Engineer: This site mixes greasy helix surface with charges of both signs, so a binder has to cover the one while accommodating the other. The target is the bacterial large ribosomal subunit protein uL22: MIKQAIAYQKFIRSTPRKLRLVADMVRMLPIPQALTQLEVSRTESAKHIRKVFLQAIANAKVIGLQTESLSTKALIIEEGTTLKRFRAVSRGRAHGILKHTGHIKLILEGNDQPKISSETTVKKGK

The starting nanobody, numbered sequentially along its chain, is: DVQLQASGGGSVQAGGSLRLSCVASQNDIKNYLVGWYRQVPGSQRERVALIIAEFIDYAGSVEGRFTISRDNAKNSIYLQMNNLKPEDSAVYYCRAIYAGSYWGQGTQVTVSS

The predicted pose of the binder on its target:
């Protein structure tokens, strides 16, 4: 039976634009390739999205999905709240800073049953 | 395209241990989803253990007894099988997944009562 595992992390301290750029790079990749790209990118946005992938894989395991059957169904970046920060500047003054946040929603799809067909008939390595 | 060579099978008494090895060639597999499957005659291959990123996923029947590991310097994956039982007897296959899926040839494990 095909089921979905969801990971949703809110209020990520990276802009939705930066998050979407990274999401666009990996959304269509097989999960091993996506994790590799996120690791080598070394940006804060990639670290956040990689963490969401890892959480979604853990959630998939909890509901009994076969890890090898997992694929990305959706990777959505939503606009989060804009945080207001104040930074002290010289002479006792403070300066207002706007910090945009994003939400990362990842939906993985997988099968809770082992695949029966094609992958067991190839390469008779005995 | 990667080629996988599995080894380390054999016969052992119940309660014994074996260590399976799988060496990859043609391509580096350090970033692949890798693992071990097993098959008894007349059944489908079943997952034994997989590694993806920081996650290791064991079949319930082997958890606590088997340990999967990876040595990226040797381009190899291993399965340490402890406290073997007769129901662990099967042909064991290694597998690597990236964009496609690649299988090694099987190695026979036989556990006697």
């Amino acid at each position: 039976m095909i089921k979905q595992a969801i990971a949703y992390q809110k209020f990520i301290r990276s802009t939705p634009r930066k998050l979407r750029l990274v999401a666009d790079m990996v959304r269509m990749l097989p999960i091993p390739q996506a994790l590799t790209q996120l690791e080598v990118s070394r940006t804060e946005s990639a670290k956040h999205i990689r963490k969401v992938f890892l959480q979604a894989i853990a959630n998939a395991k909890v509901i009994g999905l076969q890890t090898e059957s997992l694929s990305t169904k959706a990777l959505i970046i939503e606009e989060g709240t804009t945080l207001k920060r104040f930074r002290a500047v010289s002479r006792g003054r403070a300066h207002g800073i706007l910090k945009h946040t994003g939400h990362i929603k990842l939906i993985l799809e997988g099968n809770d049953q082992p695949k029966i067909s094609s992958e067991t008939t190839v390469k008779k390595g005995k | 395209d990667v080629q996988l060579q599995a080894s380390g099978g054999g016969s052992v008494q119940a309660g014994g241990s074996l260590r399976l090895s799988c060496v990859a060639s043609q391509n580096d597999i350090k970033n692949y989803l890798v693992g071990w499957y097993r098959q008894v005659p007349g059944s489908q291959r079943e997952r034994v253990a997989l590694i993806i990123a920081e996650f290791i996923d064991y079949a319930g029947s082997v958890e606590g007894r088997f340990t999967i590991s990876r040595d990226n310097a040797k381009n190899s994956i291993y399965l340490q099988m402890n406290n073997l039982k007769p129901e662990d007897s099967a042909v064991y296959y290694c597998r690597a997944i990236y964009a496609g899926s690649y299988w090694g040839q099987g190695t026979q494990v036989t556990v006697s009562s």

Analyst: All structures and binding effects here are computed, not measured. Each variant is compared with the baseline, the best design so far.

Engineer: Evaluate F55M: better binder, worse, or equivalent?

Analyst: Better, by prediction, so it becomes the baseline. In CDR2, Met55 lies against the same target residues as the phenylalanine: Leu54, Ile57 and Ala58. The contacts don't explain the gain, though a flexible chain may fit this greasy helix more easily than a rigid ring.

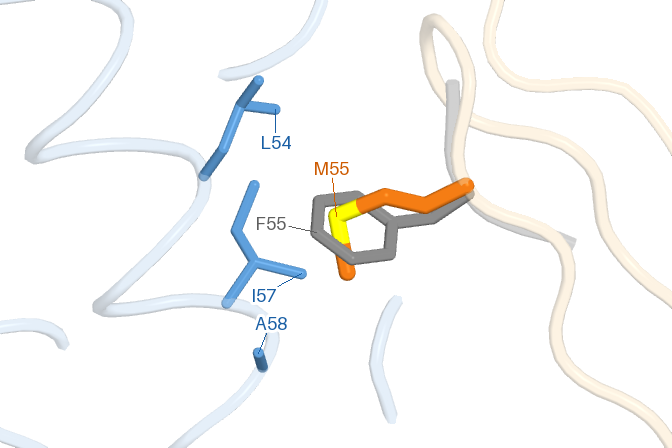
F55M beside target Leu54, Ile57 and Ala58, with the old side chain gray, the new one orange and the target's residues blue. Dashes in these pictures mark polar contacts in a single prediction; the text counts only contacts that most of the models share.

Engineer: What is the expected outcome of A53E+D57W?

Analyst: Much weaker binding is predicted, with no reliable pose. In CDR2, Ala53 grazes target Leu35, Arg50 and Leu54, while Asp57 forms a salt bridge with target Lys61 and a hydrogen bond to Thr67. Tryptophan cannot keep that bridge, and glutamate brings charge to a partly greasy spot. Either could be responsible.

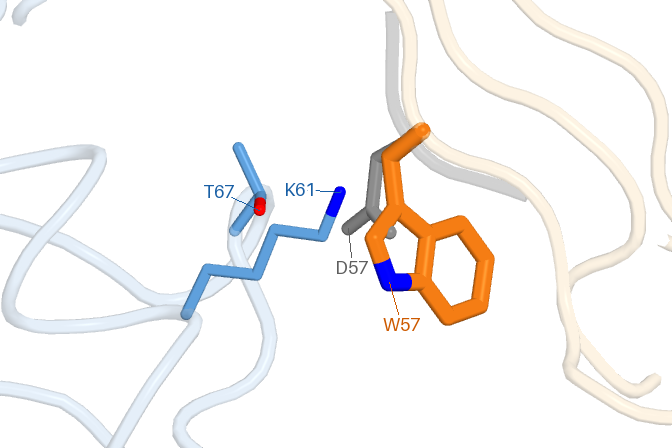
D57W laid onto the baseline pose, near target Lys61 and Thr67.

Engineer: True or false: E54D strengthens binding.

Analyst: False; predicted binding weakens. The binder's Glu54 pairs with target Arg50, whereas aspartate finds no lasting contact. It has the same charge but is one carbon shorter, apparently too short in this pose.

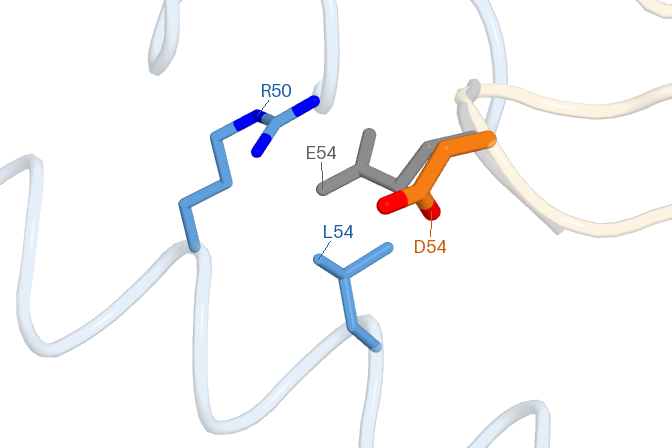
E54D with target Arg50 and Leu54.

Engineer: How do you rate I97E+Y98A?

Analyst: As a far worse binder in the model, which finds no convincing pose. In CDR3, Tyr98 covers target Pro32 and Gln33, and Ile97 brushes Pro32 and Glu68. Removing the ring and putting an acid near Glu68 could both hurt.

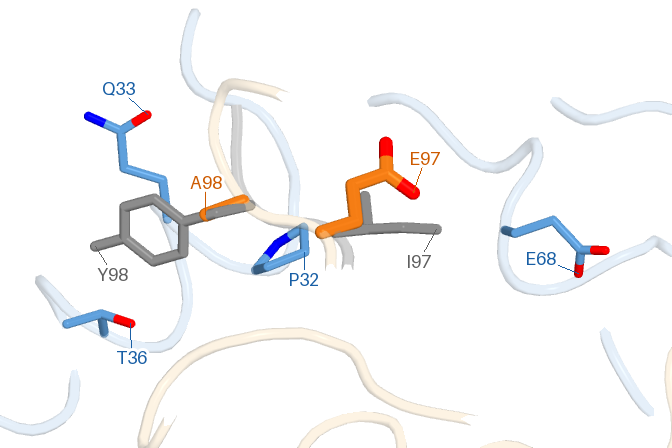
I97E+Y98A laid onto the baseline pose, near target Pro32, Gln33, Thr36 and Glu68.

Engineer: What should we expect from L33E?

Analyst: Greatly diminished binding is expected, without a dependable pose. The binder's Leu33, in CDR1, only lightly touches target Pro32, Thr67 and Glu68. A carboxylate there would plausibly be shielded from water and repelled by Glu68.

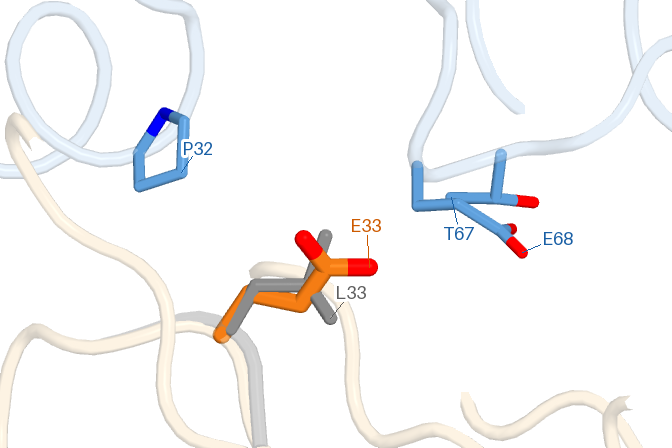
L33E laid onto the baseline pose, near target Pro32, Thr67 and Glu68.

Engineer: True or false: I56K+I97H improves binding.

Analyst: False; it is predicted to be far weaker. Ile56 in CDR2 skims target Lys61, and lysine makes a backbone hydrogen bond with it but brings like charges close. His97 keeps isoleucine's faint contact with target Pro32 and loses that with Glu68. These small differences hardly explain so large a drop.

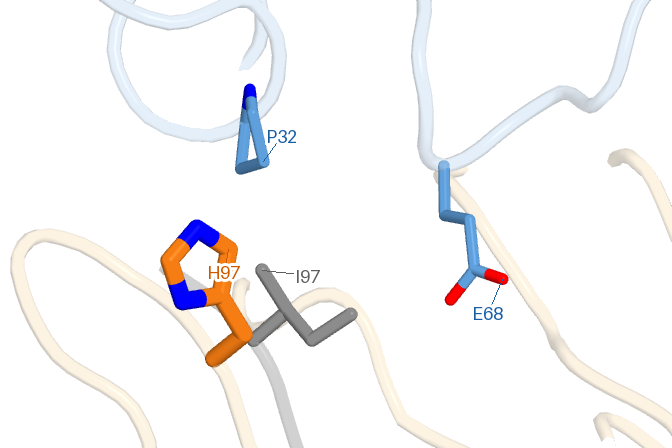
I97H with target Pro32 and Glu68.

Engineer: Evaluate N31T+A99V.

Analyst: A worse binder, by prediction. Thr31 in CDR1 rests on target Thr36, as asparagine does, and adds a hydrogen bond to it. Val99 in CDR3 stays, like alanine, at the fringe of target Pro30 and Gln33, and the binder's Leu33 settles against Glu68. The contacts don't account for the loss.

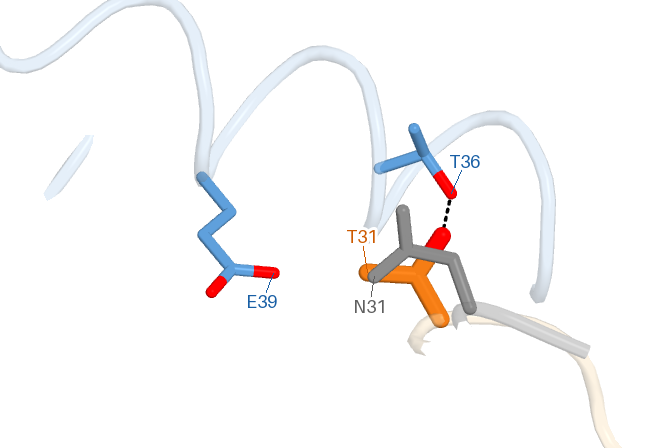
N31T with target Thr36 and Glu39.

Engineer: What is the likely effect of L50I+R95L?

Analyst: The predicted effect is much weaker binding. Leu50 in CDR2 leans on target Glu68, while isoleucine merely grazes Thr67. In CDR3, Leu95 meets Glu68 more closely than arginine does, but removes a positive charge beside that acid. The binder's Asp57 also loses its hydrogen bond to Thr67. Neither change can be blamed alone.

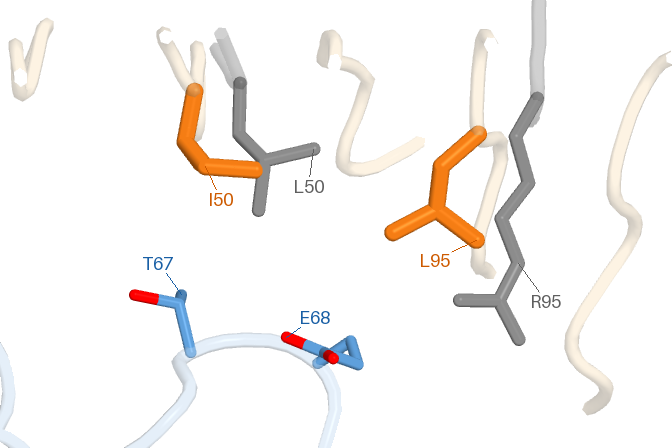
L50I+R95L with target Thr67 and Glu68.

Engineer: True or false: L50S tightens binding.

Analyst: False; modelled binding gets weaker. Serine gives up leucine's contact with target Glu68. The binder's Lys30 and Asn31 gain polar links to target Glu39, and its Leu33 moves against Glu68, but these apparently don't compensate.

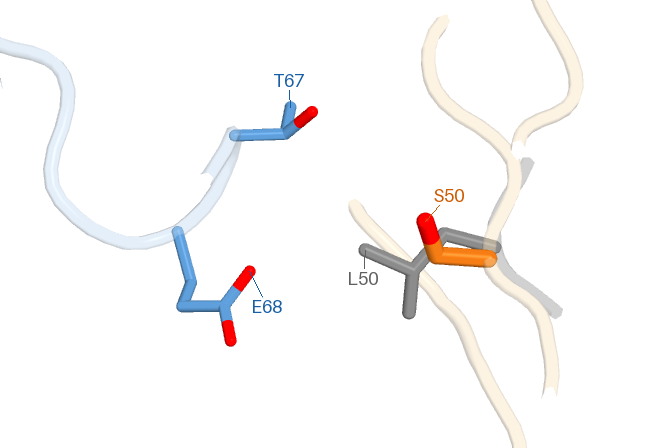
L50S with target Thr67 and Glu68.

Engineer: Is L50Y+Y98K better, worse, or equivalent?

Analyst: Far worse in the prediction, with no trustworthy pose. Tyrosine may crowd the space leucine fills beside target Glu68, while lysine replaces the ring over target Pro32 and Gln33 with a charged chain. Their effects can't be separated.

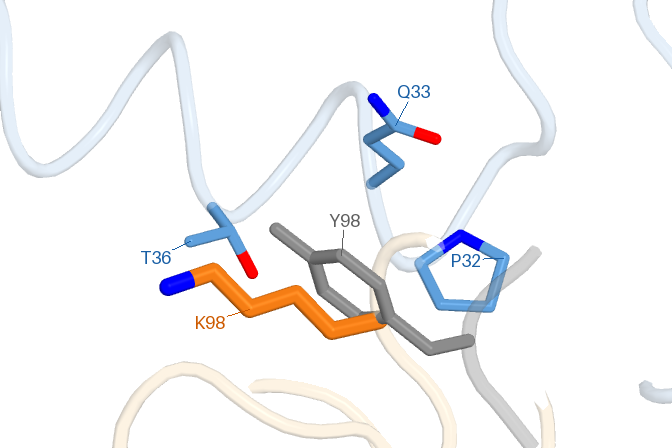
Y98K with target Pro32, Gln33 and Thr36.

Engineer: What outcome is expected for L50R?

Analyst: A large loss of binding is predicted, and the pose is uncertain. Arginine might seem a natural partner for target Glu68, but I infer that it is too long for the space leucine occupies.

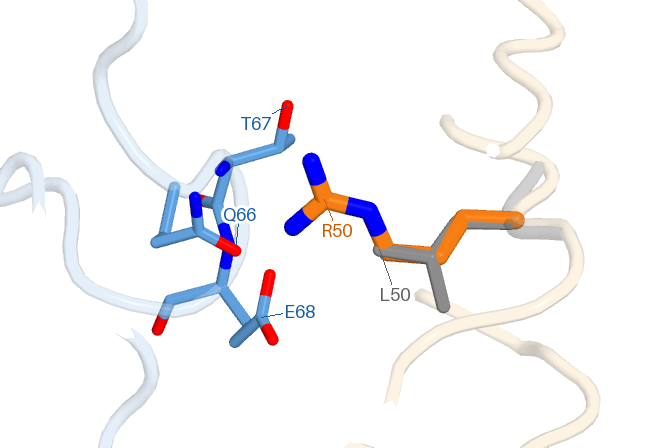
L50R laid onto the baseline pose, near target Gln66, Thr67 and Glu68.

Engineer: True or false: D57N strengthens binding.

Analyst: False; predicted binding falls sharply, and no clear pose emerges. Asparagine is about aspartate's size and could still hydrogen-bond to target Thr67, but cannot form the salt bridge with Lys61. That suggests the charge itself matters.

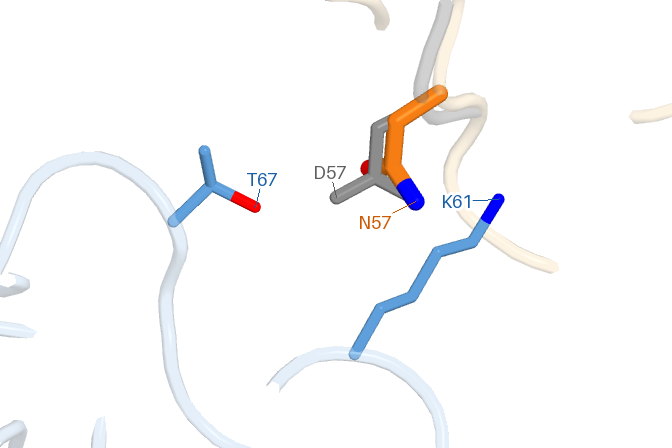
D57N laid onto the baseline pose, near target Lys61 and Thr67.

Engineer: Evaluate E54G.

Analyst: A far worse binder, as modelled. Glycine loses the salt bridge to target Arg50 and makes no stable contact. Aspartate also loses it at less cost, so removing the charge altogether or loosening the loop may add to the damage.

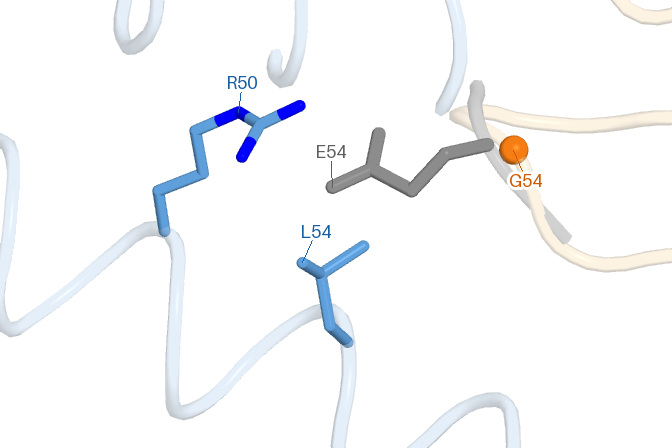
E54G with target Arg50 and Leu54.

Engineer: What do you expect of A53V+E54D?

Analyst: Binding is expected to be about the same, so the baseline stays. The binder's Asp54 again misses target Arg50, but Val53 presses on target Leu54, which alanine only grazes. The pose shifts: the binder's Lys30 pairs with target Glu39, and its Asn31 hydrogen-bonds to Glu39 and Arg50. Since E54D alone fares worse, valine appears to offset it.

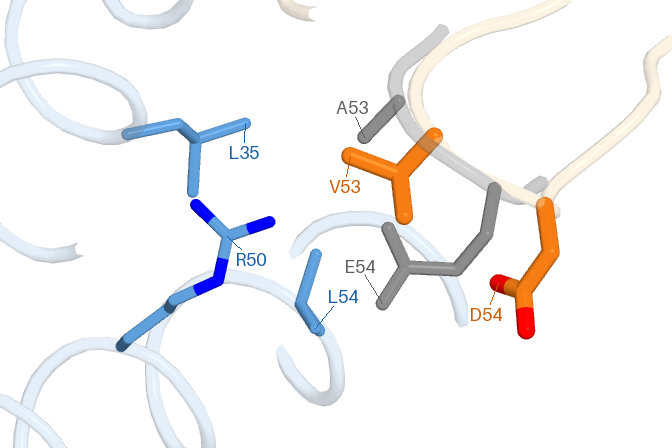
A53V+E54D with target Leu35, Arg50 and Leu54.

Engineer: True or false: Y98W improves binding.

Analyst: False; predicted binding is essentially unchanged, and tyrosine stays. Tryptophan covers target Pro32 and Gln33 just as tyrosine does, and also reaches Thr36. Either aromatic ring seems to serve.

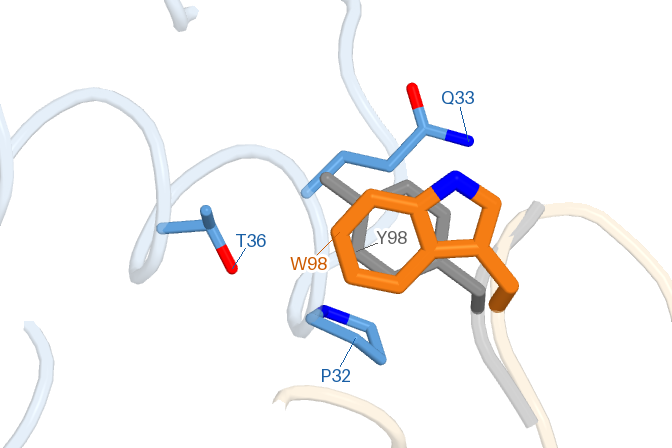
Y98W with target Pro32, Gln33 and Thr36.

Engineer: How does A53V+D57S compare?

Analyst: It is predicted to bind far worse, with no settled pose. Valine enlarges the side chain facing target Leu54, and serine removes the charge that pairs with target Lys61. Valine is tolerated alongside E54D, whereas D57N alone is very damaging, so losing Asp57 is the likelier cause.

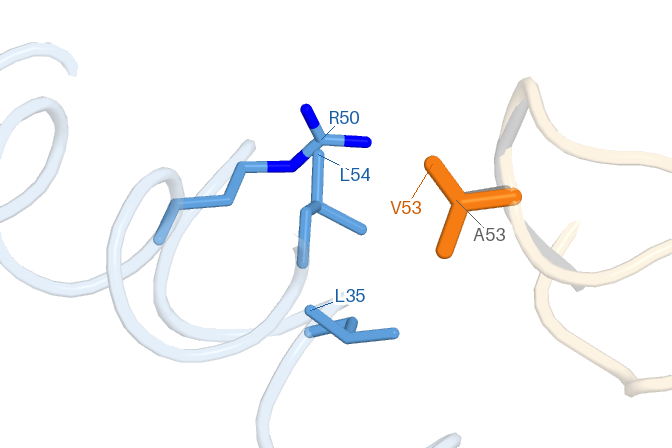
A53V laid onto the baseline pose, near target Leu35, Arg50 and Leu54.

Engineer: What is the expected outcome of L50N+A53V?

Analyst: Improved binding is predicted, and both changes enter the baseline. Asn50 only brushes target Thr67 and Glu68, giving up leucine's firmer contact, while Val53 sits against target Leu54. The pose shifts, so the binder's Lys30 and Asn31 engage target Glu39, and Asn31 also rests on Leu35.

In exchange, the binder's Glu54 loses its bridge to target Arg50, Met55 leaves target Leu54, and Asp57 stops packing against Lys61. The new arrangement seems worth those losses, though neither change is tested alone.

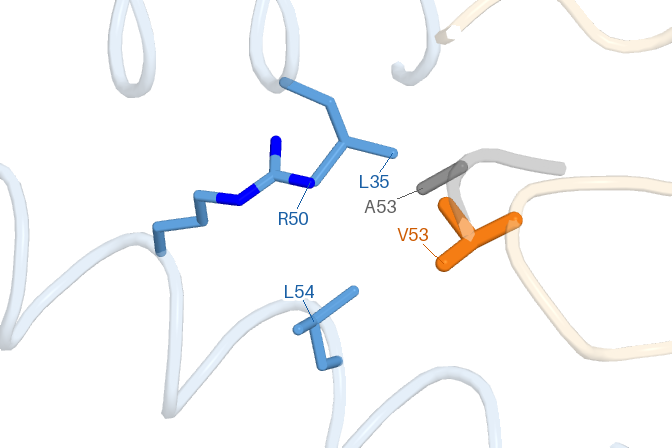
A53V with target Leu35, Arg50 and Leu54.

Engineer: True or false: N31V+Y32L strengthens binding.

Analyst: False; computed binding is far weaker, with no credible pose. The binder's Asn31 now lies against target Leu35 and Thr36 and hydrogen-bonds to Glu39 and Arg50, bonds that valine's side chain cannot make. Its Tyr32 only skims target Pro32, but replacing it might disturb CDR1 too.

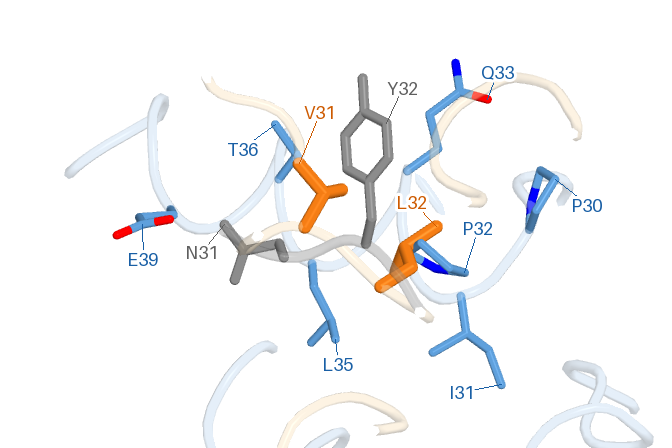
N31V+Y32L laid onto the baseline pose, near target Pro30, Ile31, Pro32, Gln33, Leu35, Thr36 and Glu39.

Engineer: Evaluate E54D+A99D.

Analyst: A better binder, by prediction, and both changes are kept. The binder's Glu54 has no steady partner in this baseline, so shortening it sacrifices no salt bridge, and Asp54 makes a backbone hydrogen bond with target Lys61. Asp99 still grazes target Gln33 but leaves Pro30.

The binder's Val53 gains contact with target Ile57, and its Asp57 with Gln66. Meanwhile its Asn31 parts from target Thr36, its Leu33 from Glu68, and its Arg47 loses a hydrogen bond to Gln66. The credit belongs to the pair.

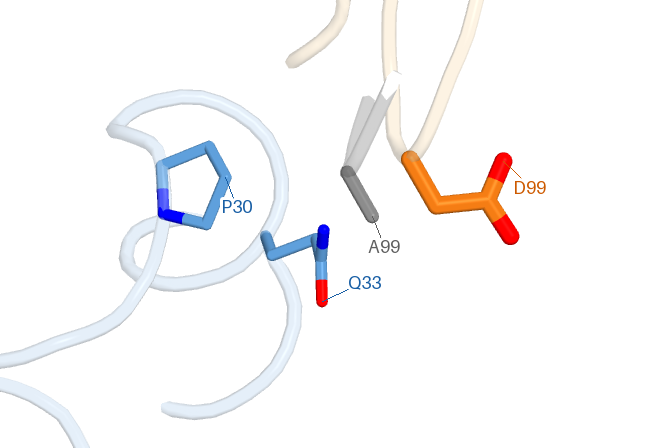
A99D with target Pro30 and Gln33.

Engineer: Which design is best overall?

Analyst: The one carrying L50N+A53V+E54D+F55M+A99D, predicted to bind far better than the start, with a confidently modelled interface: DVQLQASGGGSVQAGGSLRLSCVASQNDIKNYLVGWYRQVPGSQRERVANIIVDMIDYAGSVEGRFTISRDNAKNSIYLQMNNLKPEDSAVYYCRAIYDGSYWGQGTQVTVSS

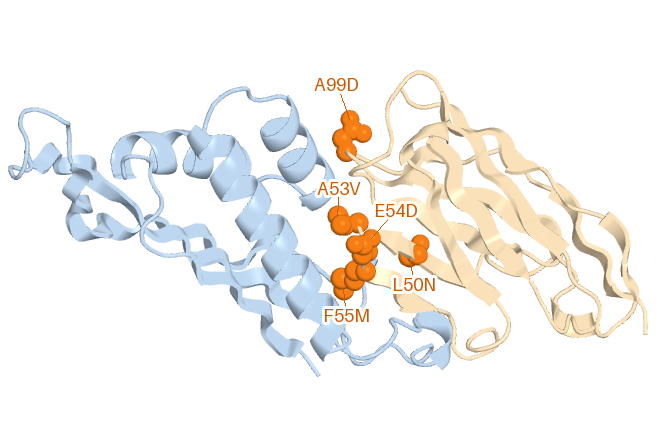
The final complex, with the target pale blue, the binder pale orange and side chains that differ from the start as orange spheres.

Engineer: What does this target want from a binder?

Analyst: The predictions favor hydrophobic side chains in CDR2: Ile52 against target Pro32 and Thr67, Val53 against Leu54 and Ile57, and flexible Met55 spanning Ile57, Ala60, Lys61, Leu65 through Thr67, and Leu70. They also favor an aromatic at binder position 98, over target Pro32, Gln33 and Thr36.

Polar partners complete the interface. The binder's Lys30 and Asn31 meet target Glu39, with Asn31 also bonding to Arg50, and its framework Tyr37 and CDR3 Arg95 hold target Glu68. Its Asp57 ends up hydrogen-bonded to target Thr67, and every variant replacing that aspartate fares far worse.

The predictions disfavor an acid at binder position 33, bulky residues at 50 and glycine at 54. Variants that replace Asn31 or Ile97, or remove the ring at 98, also lose ground, though always with a second change. The best acid at 54 seems to depend on the pose: glutamate while it reaches target Arg50, and aspartate, together with Asp99, once the binder shifts.